User: What surface does this antibody Fv cover on its target, a gene transfer agent family protein from Methylobacteriaceae?

Target: MSDTTVTAFLGDRDRAFDLTPQVIELERVTGTGIGALIRRVIAGDFHATDMPEIVRLGLIGGGEKPKDAAALVAAYVTGRPLAETHQLATLIALALWNGVPKVAEAKVPEDELPGGFEIRFPDGRVEIVSGEAA

Starting heavy (HC) and light (LC) variable domains: VH: QVQLVQSGAEVKKPGASVKVSCKASGYTFTSYAMHWVRQAPGQGLEWMGWILINIDAANYAQKFQGRVTMTRDTSISTAYMELSRLRSDDTAVYYCARDLLPVNYPRFGGFDYWGQGTLVTVSS VL: DIQMTQSPSSLSASVGDRVTITCRASQSIYNELNWYQQKPGKAPKLLIYAASKLQSGVPSRFSGSGSGTDFTLTISSLQPEDFATYYCQQSQNFQPTFGQGTKVEIK

Predicted complex (target, then binder):
Amino acid sequence: MSDTTVTAFLGDRDRAFDLTPQVIELERVTGTGIGALIRRVIAGDFHATDMPEIVRLGLIGGGEKPKDAAALVAAYVTGRPLAETHQLATLIALALWNGVPKVAEAKVPEDELPGGFEIRFPDGRVEIVSGEAA
Amino acid sequence: QVQLVQSGAEVKKPGASVKVSCKASGYTFTSYAMHWVRQAPGQGLEWMGWILINIDAANYAQKFQGRVTMTRDTSISTAYMELSRLRSDDTAVYYCARDLLPVNYPRFGGFDYWGQGTLVTVSS
Amino acid sequence: DIQMTQSPSSLSASVGDRVTITCRASQSIYNELNWYQQKPGKAPKLLIYAASKLQSGVPSRFSGSGSGTDFTLTISSLQPEDFATYYCQQSQNFQPTFGQGTKVEIK
């Protein structure tokens, strides 16, 4: 699993998103360098295709077949309020820029719900925050 | 010790701009997002926006879009919030606040450290 | 935007009382709900994050519970220093929003 893969809910289940394998294609389809693209998406200054392409190529980089990724965007992104997509696009973009912390292999308590994650503070403290199913 | 120290109180006329500073110490400034929150006299807390220090990218609440700019200077560990075209209902205490979670997490986690607040008074 | 509604807007209580404040989100925010305490003239102080996690240095008489849309802050035995205004805040998305606040006053 890449250090830039993030899991997030889209449509009916959690899905993996990873832009790293798709950065060159993302720059091509948006006409924008990746640094400038991430900044404008975070700021809300995005172009109409920026967020749908981030989601689509994130899905492909996360393992979806290209046809299935396009279908997911058509079903769950196209025509939806921009604020919904913006949250997901920001998550995917930040995963690319900053990386995603890995959960320690052996220490997830058995009774925690799926979707929990590990907080690694810069001072070395580690804390597990349990998630709750929607 | 994490500390956020803000610039002093300001009195402004309508139509002016104000720039509030927030100097951080006791942690790696570039590892956390910074939020700005204001509170009008006798009112509740109102989130204004956030800035990612490491990439110099900011997102603003819709109410402030077009009037607010959030920046930072990493050489002095200082964040800034500038509000332009001030009007009397911008009179408030303005706070900087650090997000609990380092920027490499896919979410915000709450604001664990706050500046002391900066009163901005807008009056004729 | 996700709207956060607190109840009650204010309450009067005596030292030693059990105090309960509720917060409702306009849509599911899972467990991504935070609680703050603010005393007059001071910045807010984080009490609870992730709905139920106690921030370092916060007395154990404070607790949080809930998930989805309905959340509760409980003070098990109110102390003189707990008379303050309490705010909930969602951090589920990148547009955090606060509740309107609950003022806890001396009865």

Reply: It covers a largely hydrophobic helical patch, including Ile42, Leu91, Leu94 and Trp97, the loop around Pro101, and a strand region including Phe117 and Ile119. Numbering is sequential along each chain, with no antibody scheme; binder residues carry HC or LC, and unprefixed ones are the target's. All structures and binding effects here are computed, and none is measured.

User: The first trial is HC L100F + HC P106L, both in CDR-H3. What happens?

Reply: Predicted binding is about unchanged, so the start remains the current lead. HC Leu106 extends proline's contact with Leu91 to Leu94, Ala95 and Val100, while HC position 100 trades Phe121 for Pro114. The pose shifts, costing HC Leu101 its packing on Ile119 and HC Val103 its backbone hydrogen bond to Asn98. Gains and losses may cancel.

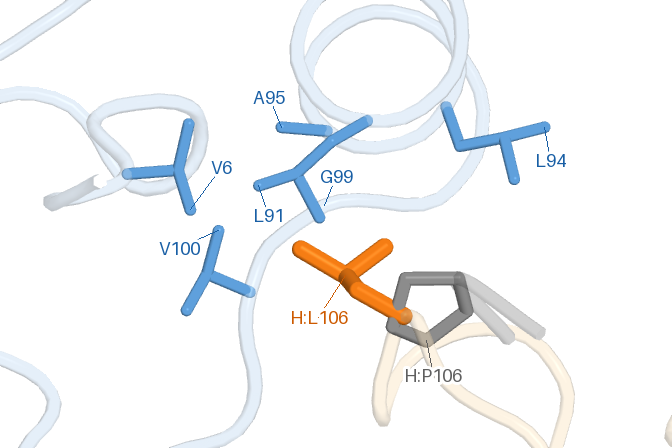
HC P106L near target Leu91, Leu94, Ala95 and Val100, with the old side chain gray, the new one orange and target residues blue. These views use one predicted model apiece and draw its polar contacts as dashes; the text counts only contacts that most of the models share.

User: What about HC P102A + HC R107K in the same loop?

Reply: The calculation has no real preference, and neither edit is kept. HC Ala102 loses proline's packing on Pro122, and HC Lys107 only grazes Ile119 and Arg120, whereas arginine rests on Phe117. Neither original contact seems essential.

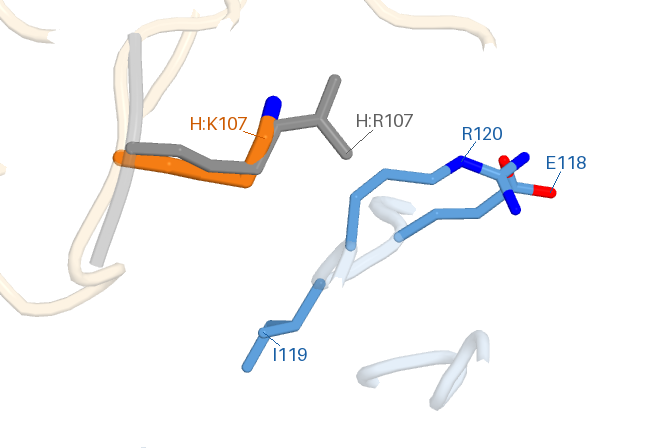
HC R107K near target Glu118, Ile119 and Arg120, with the old binder overlaid on the new pose.

User: And HC Y105N + HC R107S?

Reply: This pair is predicted to bind far more weakly and is dropped. In the current lead, HC Tyr105 lies against Pro101, Phe117, Glu118 and Ile119 and hydrogen-bonds to the Glu118 backbone, while HC Arg107 meets Phe117. The variant has no reliable pose. Smaller polar side chains probably cannot cover that surface.

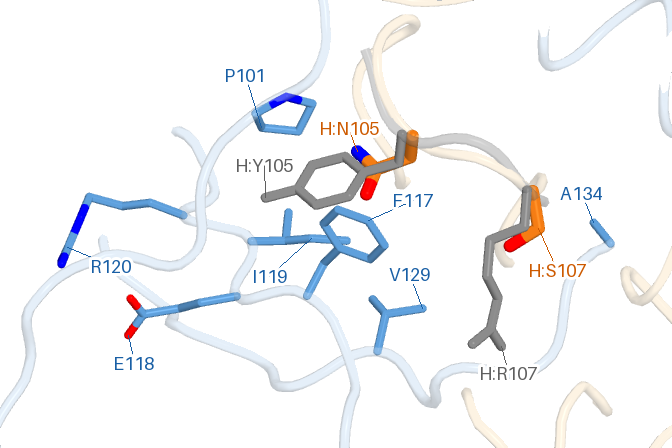
HC Y105N + HC R107S near target Pro101, Phe117, Glu118 and Ile119.

User: How does HC N104A + HC P106F fare?

Reply: It underperforms badly in silico and is discarded. HC Asn104 normally sits against Asn98 and Pro101, and HC Pro106 against Leu91; the new contacts cannot be modelled with confidence. Since leucine is tolerated at HC position 106, proline itself seems dispensable. The rigid phenyl ring or the trimmed asparagine could be responsible.

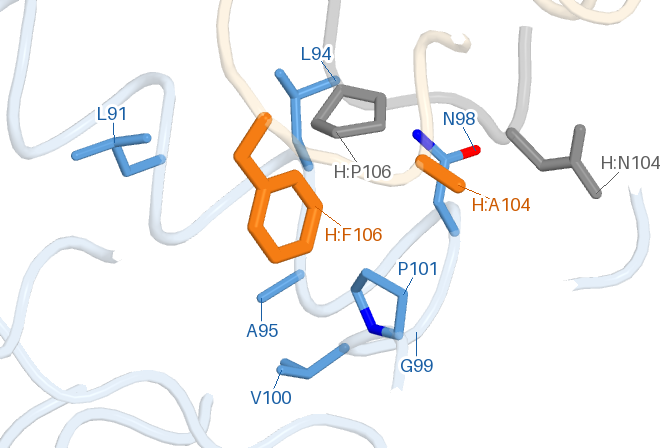
HC N104A + HC P106F near target Leu91, Asn98 and Pro101.

User: What does HC Y105K + LC F94M do?

Reply: The modelled interaction gets much weaker, so the current lead stays. The edits remove the HC Tyr105 ring from Pro101 and the strand, and the CDR-L3 ring of LC Phe94 from Gln87, Thr90, Leu91 and Leu94. No dependable pose emerges. Flexible chains may substitute poorly for these flat rings, although their separate effects are unknown.

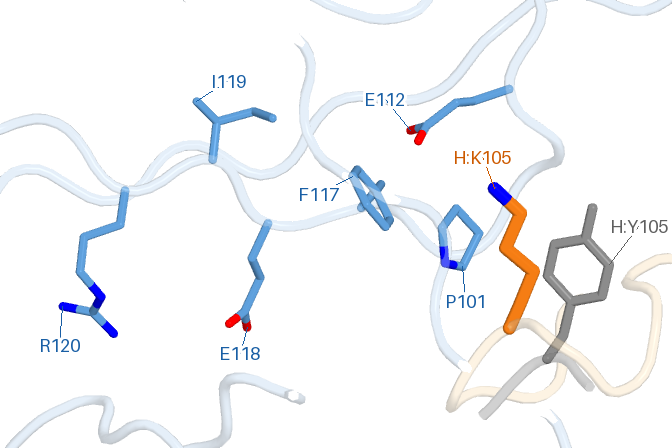
HC Y105K near target Pro101, Phe117, Glu118 and Ile119.

User: How about HC I55L in CDR-H2 + HC L100F?

Reply: The pair is predicted to bind much more tightly and becomes the current lead. HC Ile55 packs on Trp97 and makes a backbone hydrogen bond to Arg39; leucine, branching farther from the backbone, packs on Ile38, Arg39 and Trp97. HC Phe100 keeps the Phe121 contact. Meanwhile HC Trp50 reaches Leu94, HC Asn54 hydrogen-bonds to Trp97, and HC Asn59 packs on Ile42. Better seating of CDR-H2 is a plausible cause, but neither edit is tested alone.

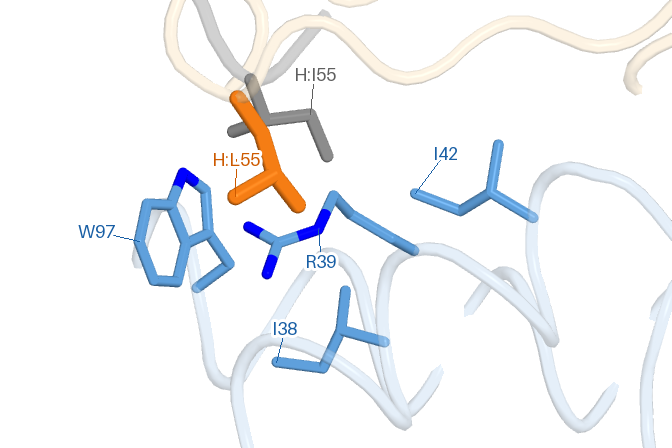
HC I55L near target Ile38, Arg39, Ile42 and Trp97.

User: What comes of HC W50K + LC Y30R?

Reply: The calculation strongly disfavors them, and both are rejected. HC Trp50 in CDR-H2 covers Ile42 and Leu94, and LC Tyr30 in CDR-L1 touches Glu132. Arginine might suit that glutamate, but no trustworthy pose supports this. Replacing a broad indole with a charge beside hydrophobic residues is probably costly.

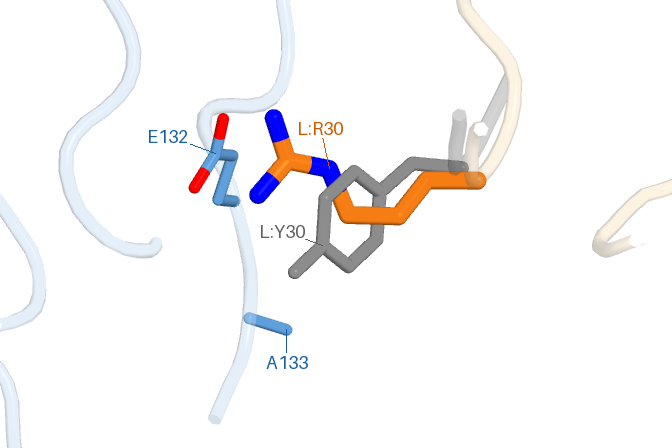
LC Y30R near target Glu132 and Ala133, with the variant overlaid on the earlier pose.

User: And HC A33I in CDR-H1 + HC D112Y in CDR-H3?

Reply: Together they are predicted to boost binding, and this design becomes the current lead. Neither position touches the target steadily, before or after. The pose shifts: HC Trp50 gains Thr90, HC Phe100 gains Val129, and HC Arg98 hydrogen-bonds to the Gly131 backbone, while HC Pro106 leaves Leu91. The edits may reshape the loops, but direct contacts do not explain the gain.

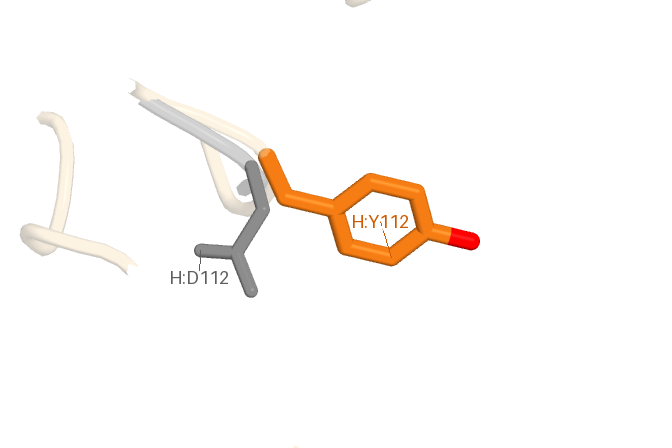
HC D112Y, with the old binder overlaid on the new pose and no target residue close enough to draw.

User: What about HC R98K + HC G110T, at either end of CDR-H3?

Reply: The modelled interaction gets weaker, so neither is kept. HC Lys98 loses arginine's bond to Gly131, suggesting that positive charge alone is insufficient. HC Thr110 packs on Phe117, which glycine only brushes, but HC Phe100 loses Val129. The backbone hydrogen bond to Gln87 also passes from LC Phe94 to LC Gln92.

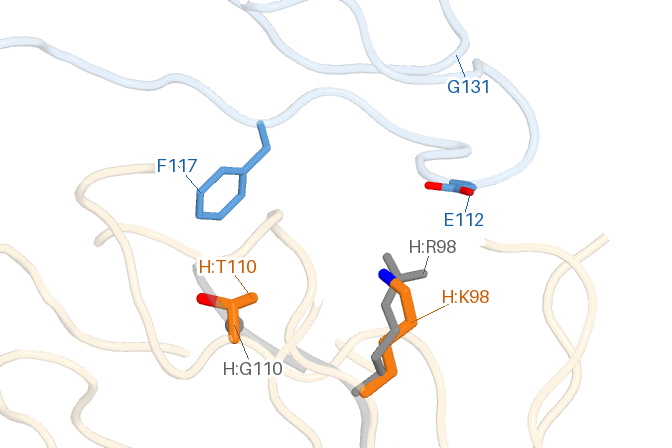
HC R98K + HC G110T near target Glu112, Phe117 and Gly131.

User: How does HC W50I + HC N104H compare?

Reply: It is predicted to diminish binding sharply and is set aside. The current lead has HC Trp50 on Ile42 and Thr90, and HC Asn104 on Asn98 and Pro101; the variant's placement is uncertain. Isoleucine offers less surface than tryptophan, and histidine is bulkier than asparagine, so either could spoil the fit.

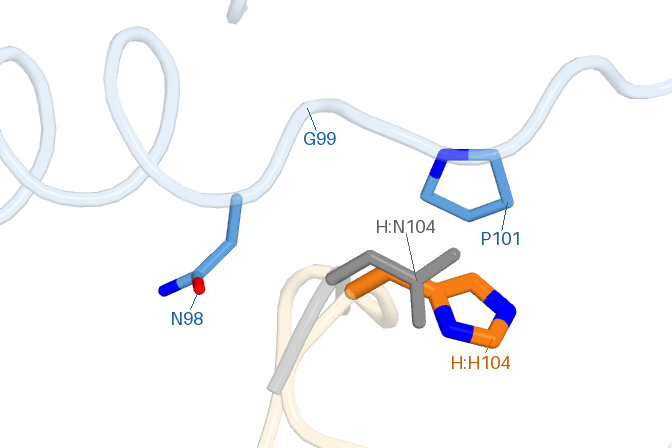
HC N104H near target Asn98, Gly99 and Pro101, with the variant overlaid on the earlier pose.

User: What happens with HC D56G in CDR-H2 + LC A50S in CDR-L2?

Reply: The modelled interaction holds roughly steady, and the current lead stands. HC Gly56 loses aspartate's backbone hydrogen bond to Arg39, and HC Leu55 leaves Ile38. LC Ser50 skims Phe117 and Glu118, where alanine skims only Glu118. The lost contacts appear expendable here.

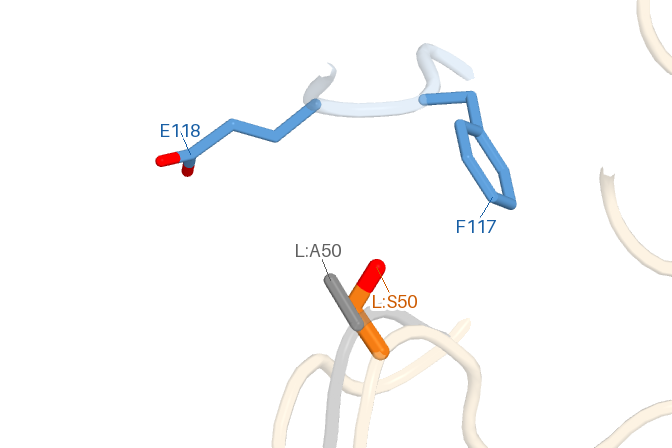
LC A50S near target Phe117 and Glu118.

User: And LC K53N + LC S56Y, both in CDR-L2?

Reply: They perform about as well as the current lead in silico and are not adopted. LC Asn53 replaces lysine's salt bridge to Glu118 with a hydrogen bond and removes a like charge near Arg120. LC Tyr56 packs on Pro114 and Gly115, whereas serine just grazes Gly115, and LC Tyr30 gains Pro122. Possibly offsetting this, HC Arg98 loses Gly131, HC Phe100 loses Val129, and HC Tyr105 loses its hydrogen bond to Glu127.

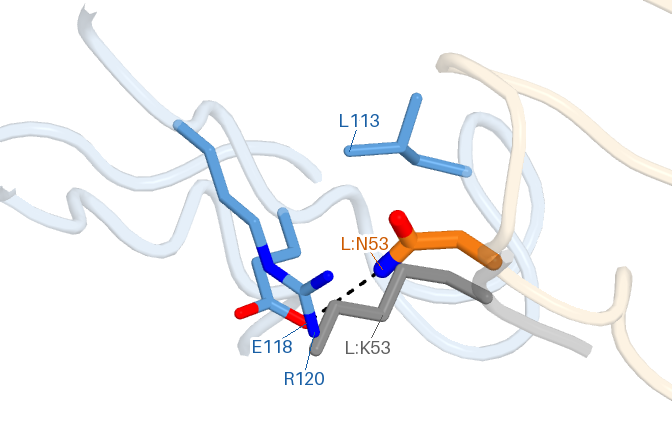
LC K53N near target Leu113, Glu118 and Arg120.

User: What does HC F100L + HC R107L do?

Reply: This variant is predicted to bind more weakly and is dropped. HC Phe100 spans Phe117, Val129, Ser130 and Gly131, but leucine merely brushes Glu112. HC position 107 moves from Ile119 to Phe117. As the pose shifts, HC Arg98 loses Gly131, HC Leu101 loses Val129, and HC Tyr105 loses its Glu127 bond. The ring may help hold this arrangement.

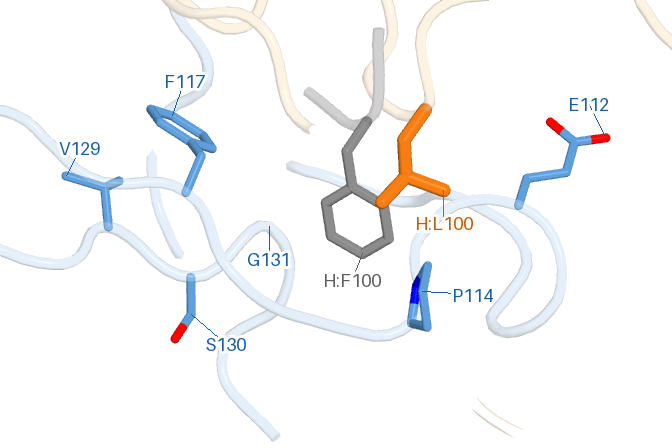
HC F100L near target Glu112, Phe117, Val129, Ser130 and Gly131.

User: How about HC G26A in CDR-H1 + HC A57N in CDR-H2?

Reply: They are heavily disfavored by the calculation and discarded. HC Gly26 lightly touches Ala133, and HC Ala57 nestles against Arg39 and Ile42. Asparagine may crowd that spot, or losing glycine may strain CDR-H1; without a credible pose, the cause stays open.

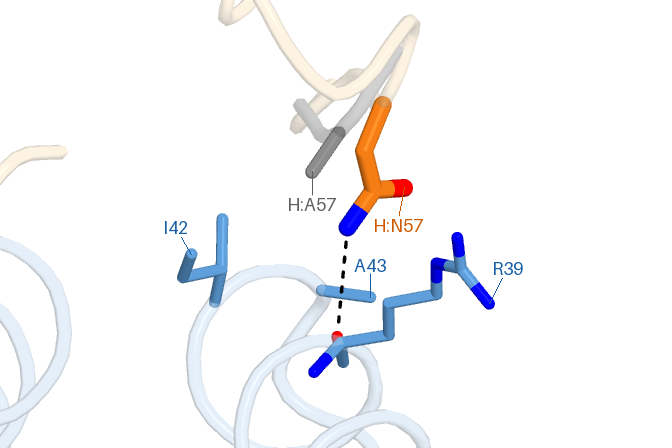
HC A57N near target Arg39, Ile42 and Ala43.

User: And HC N54D + HC R98H?

Reply: The pair underperforms in silico, leaving the current lead in place. HC Asp54 keeps the hydrogen bond to Trp97 but loses the one to Asn98, perhaps because aspartate lacks asparagine's donor group. HC His98, like lysine, misses Gly131. The pose shifts, taking HC Phe100 off Val129 and Ser130, and HC Leu101 off Val129.

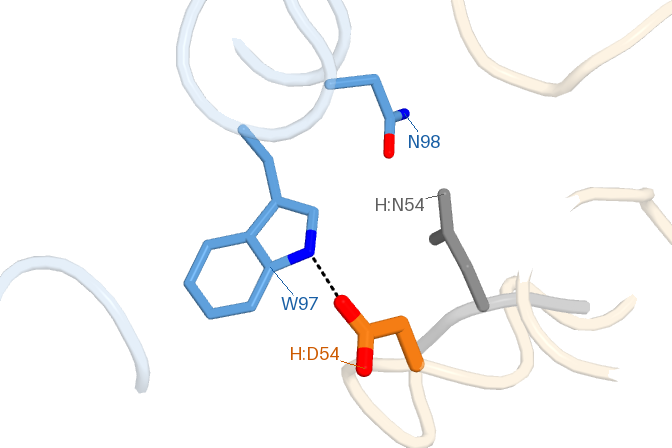
HC N54D near target Trp97 and Asn98.

User: Which design comes out best, and what does this target want?

Reply: The best carries HC A33I + HC I55L + HC L100F + HC D112Y. It has a confidently modelled interface and is predicted to bind far more tightly than the start.

Its sequences: VH: QVQLVQSGAEVKKPGASVKVSCKASGYTFTSYIMHWVRQAPGQGLEWMGWILINLDAANYAQKFQGRVTMTRDTSISTAYMELSRLRSDDTAVYYCARDFLPVNYPRFGGFYYWGQGTLVTVSS VL: DIQMTQSPSSLSASVGDRVTITCRASQSIYNELNWYQQKPGKAPKLLIYAASKLQSGVPSRFSGSGSGTDFTLTISSLQPEDFATYYCQQSQNFQPTFGQGTKVEIK

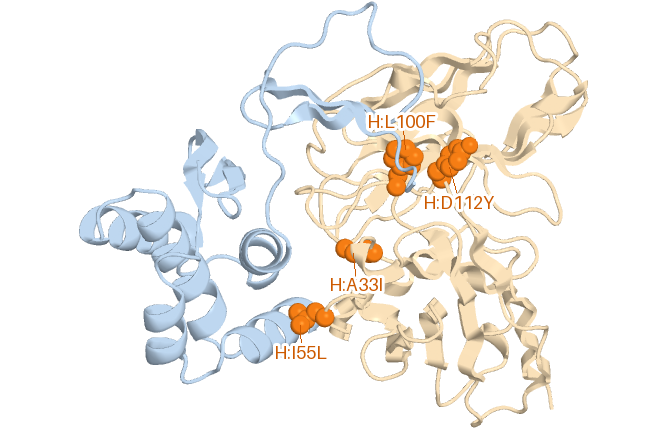
The final complex, with the target pale blue, the binder pale orange and side chains that differ from the start as orange spheres.

On the helices, the predictions favor broad aromatics at HC Trp50 and LC Phe94, an aliphatic HC Leu55 against Ile38, Arg39 and Trp97, and a small HC Ala57 beside Ile42. Around Asn98, they favor neutral amides at HC Asn54 and HC Asn104. On the strands, they favor rings at HC Phe100 and HC Tyr105, with the long HC Arg98 reaching Gly131, although that bond is lost in one trial without a net penalty. HC Ile33 and HC Tyr112 appear to help indirectly, one or both.

Because every trial pairs edits, these individual preferences are inferences. The predictions argue against replacing the central aromatics with smaller or charged side chains, resizing HC Asn104, or shortening HC Arg98, while the CDR-L2 edits make little difference.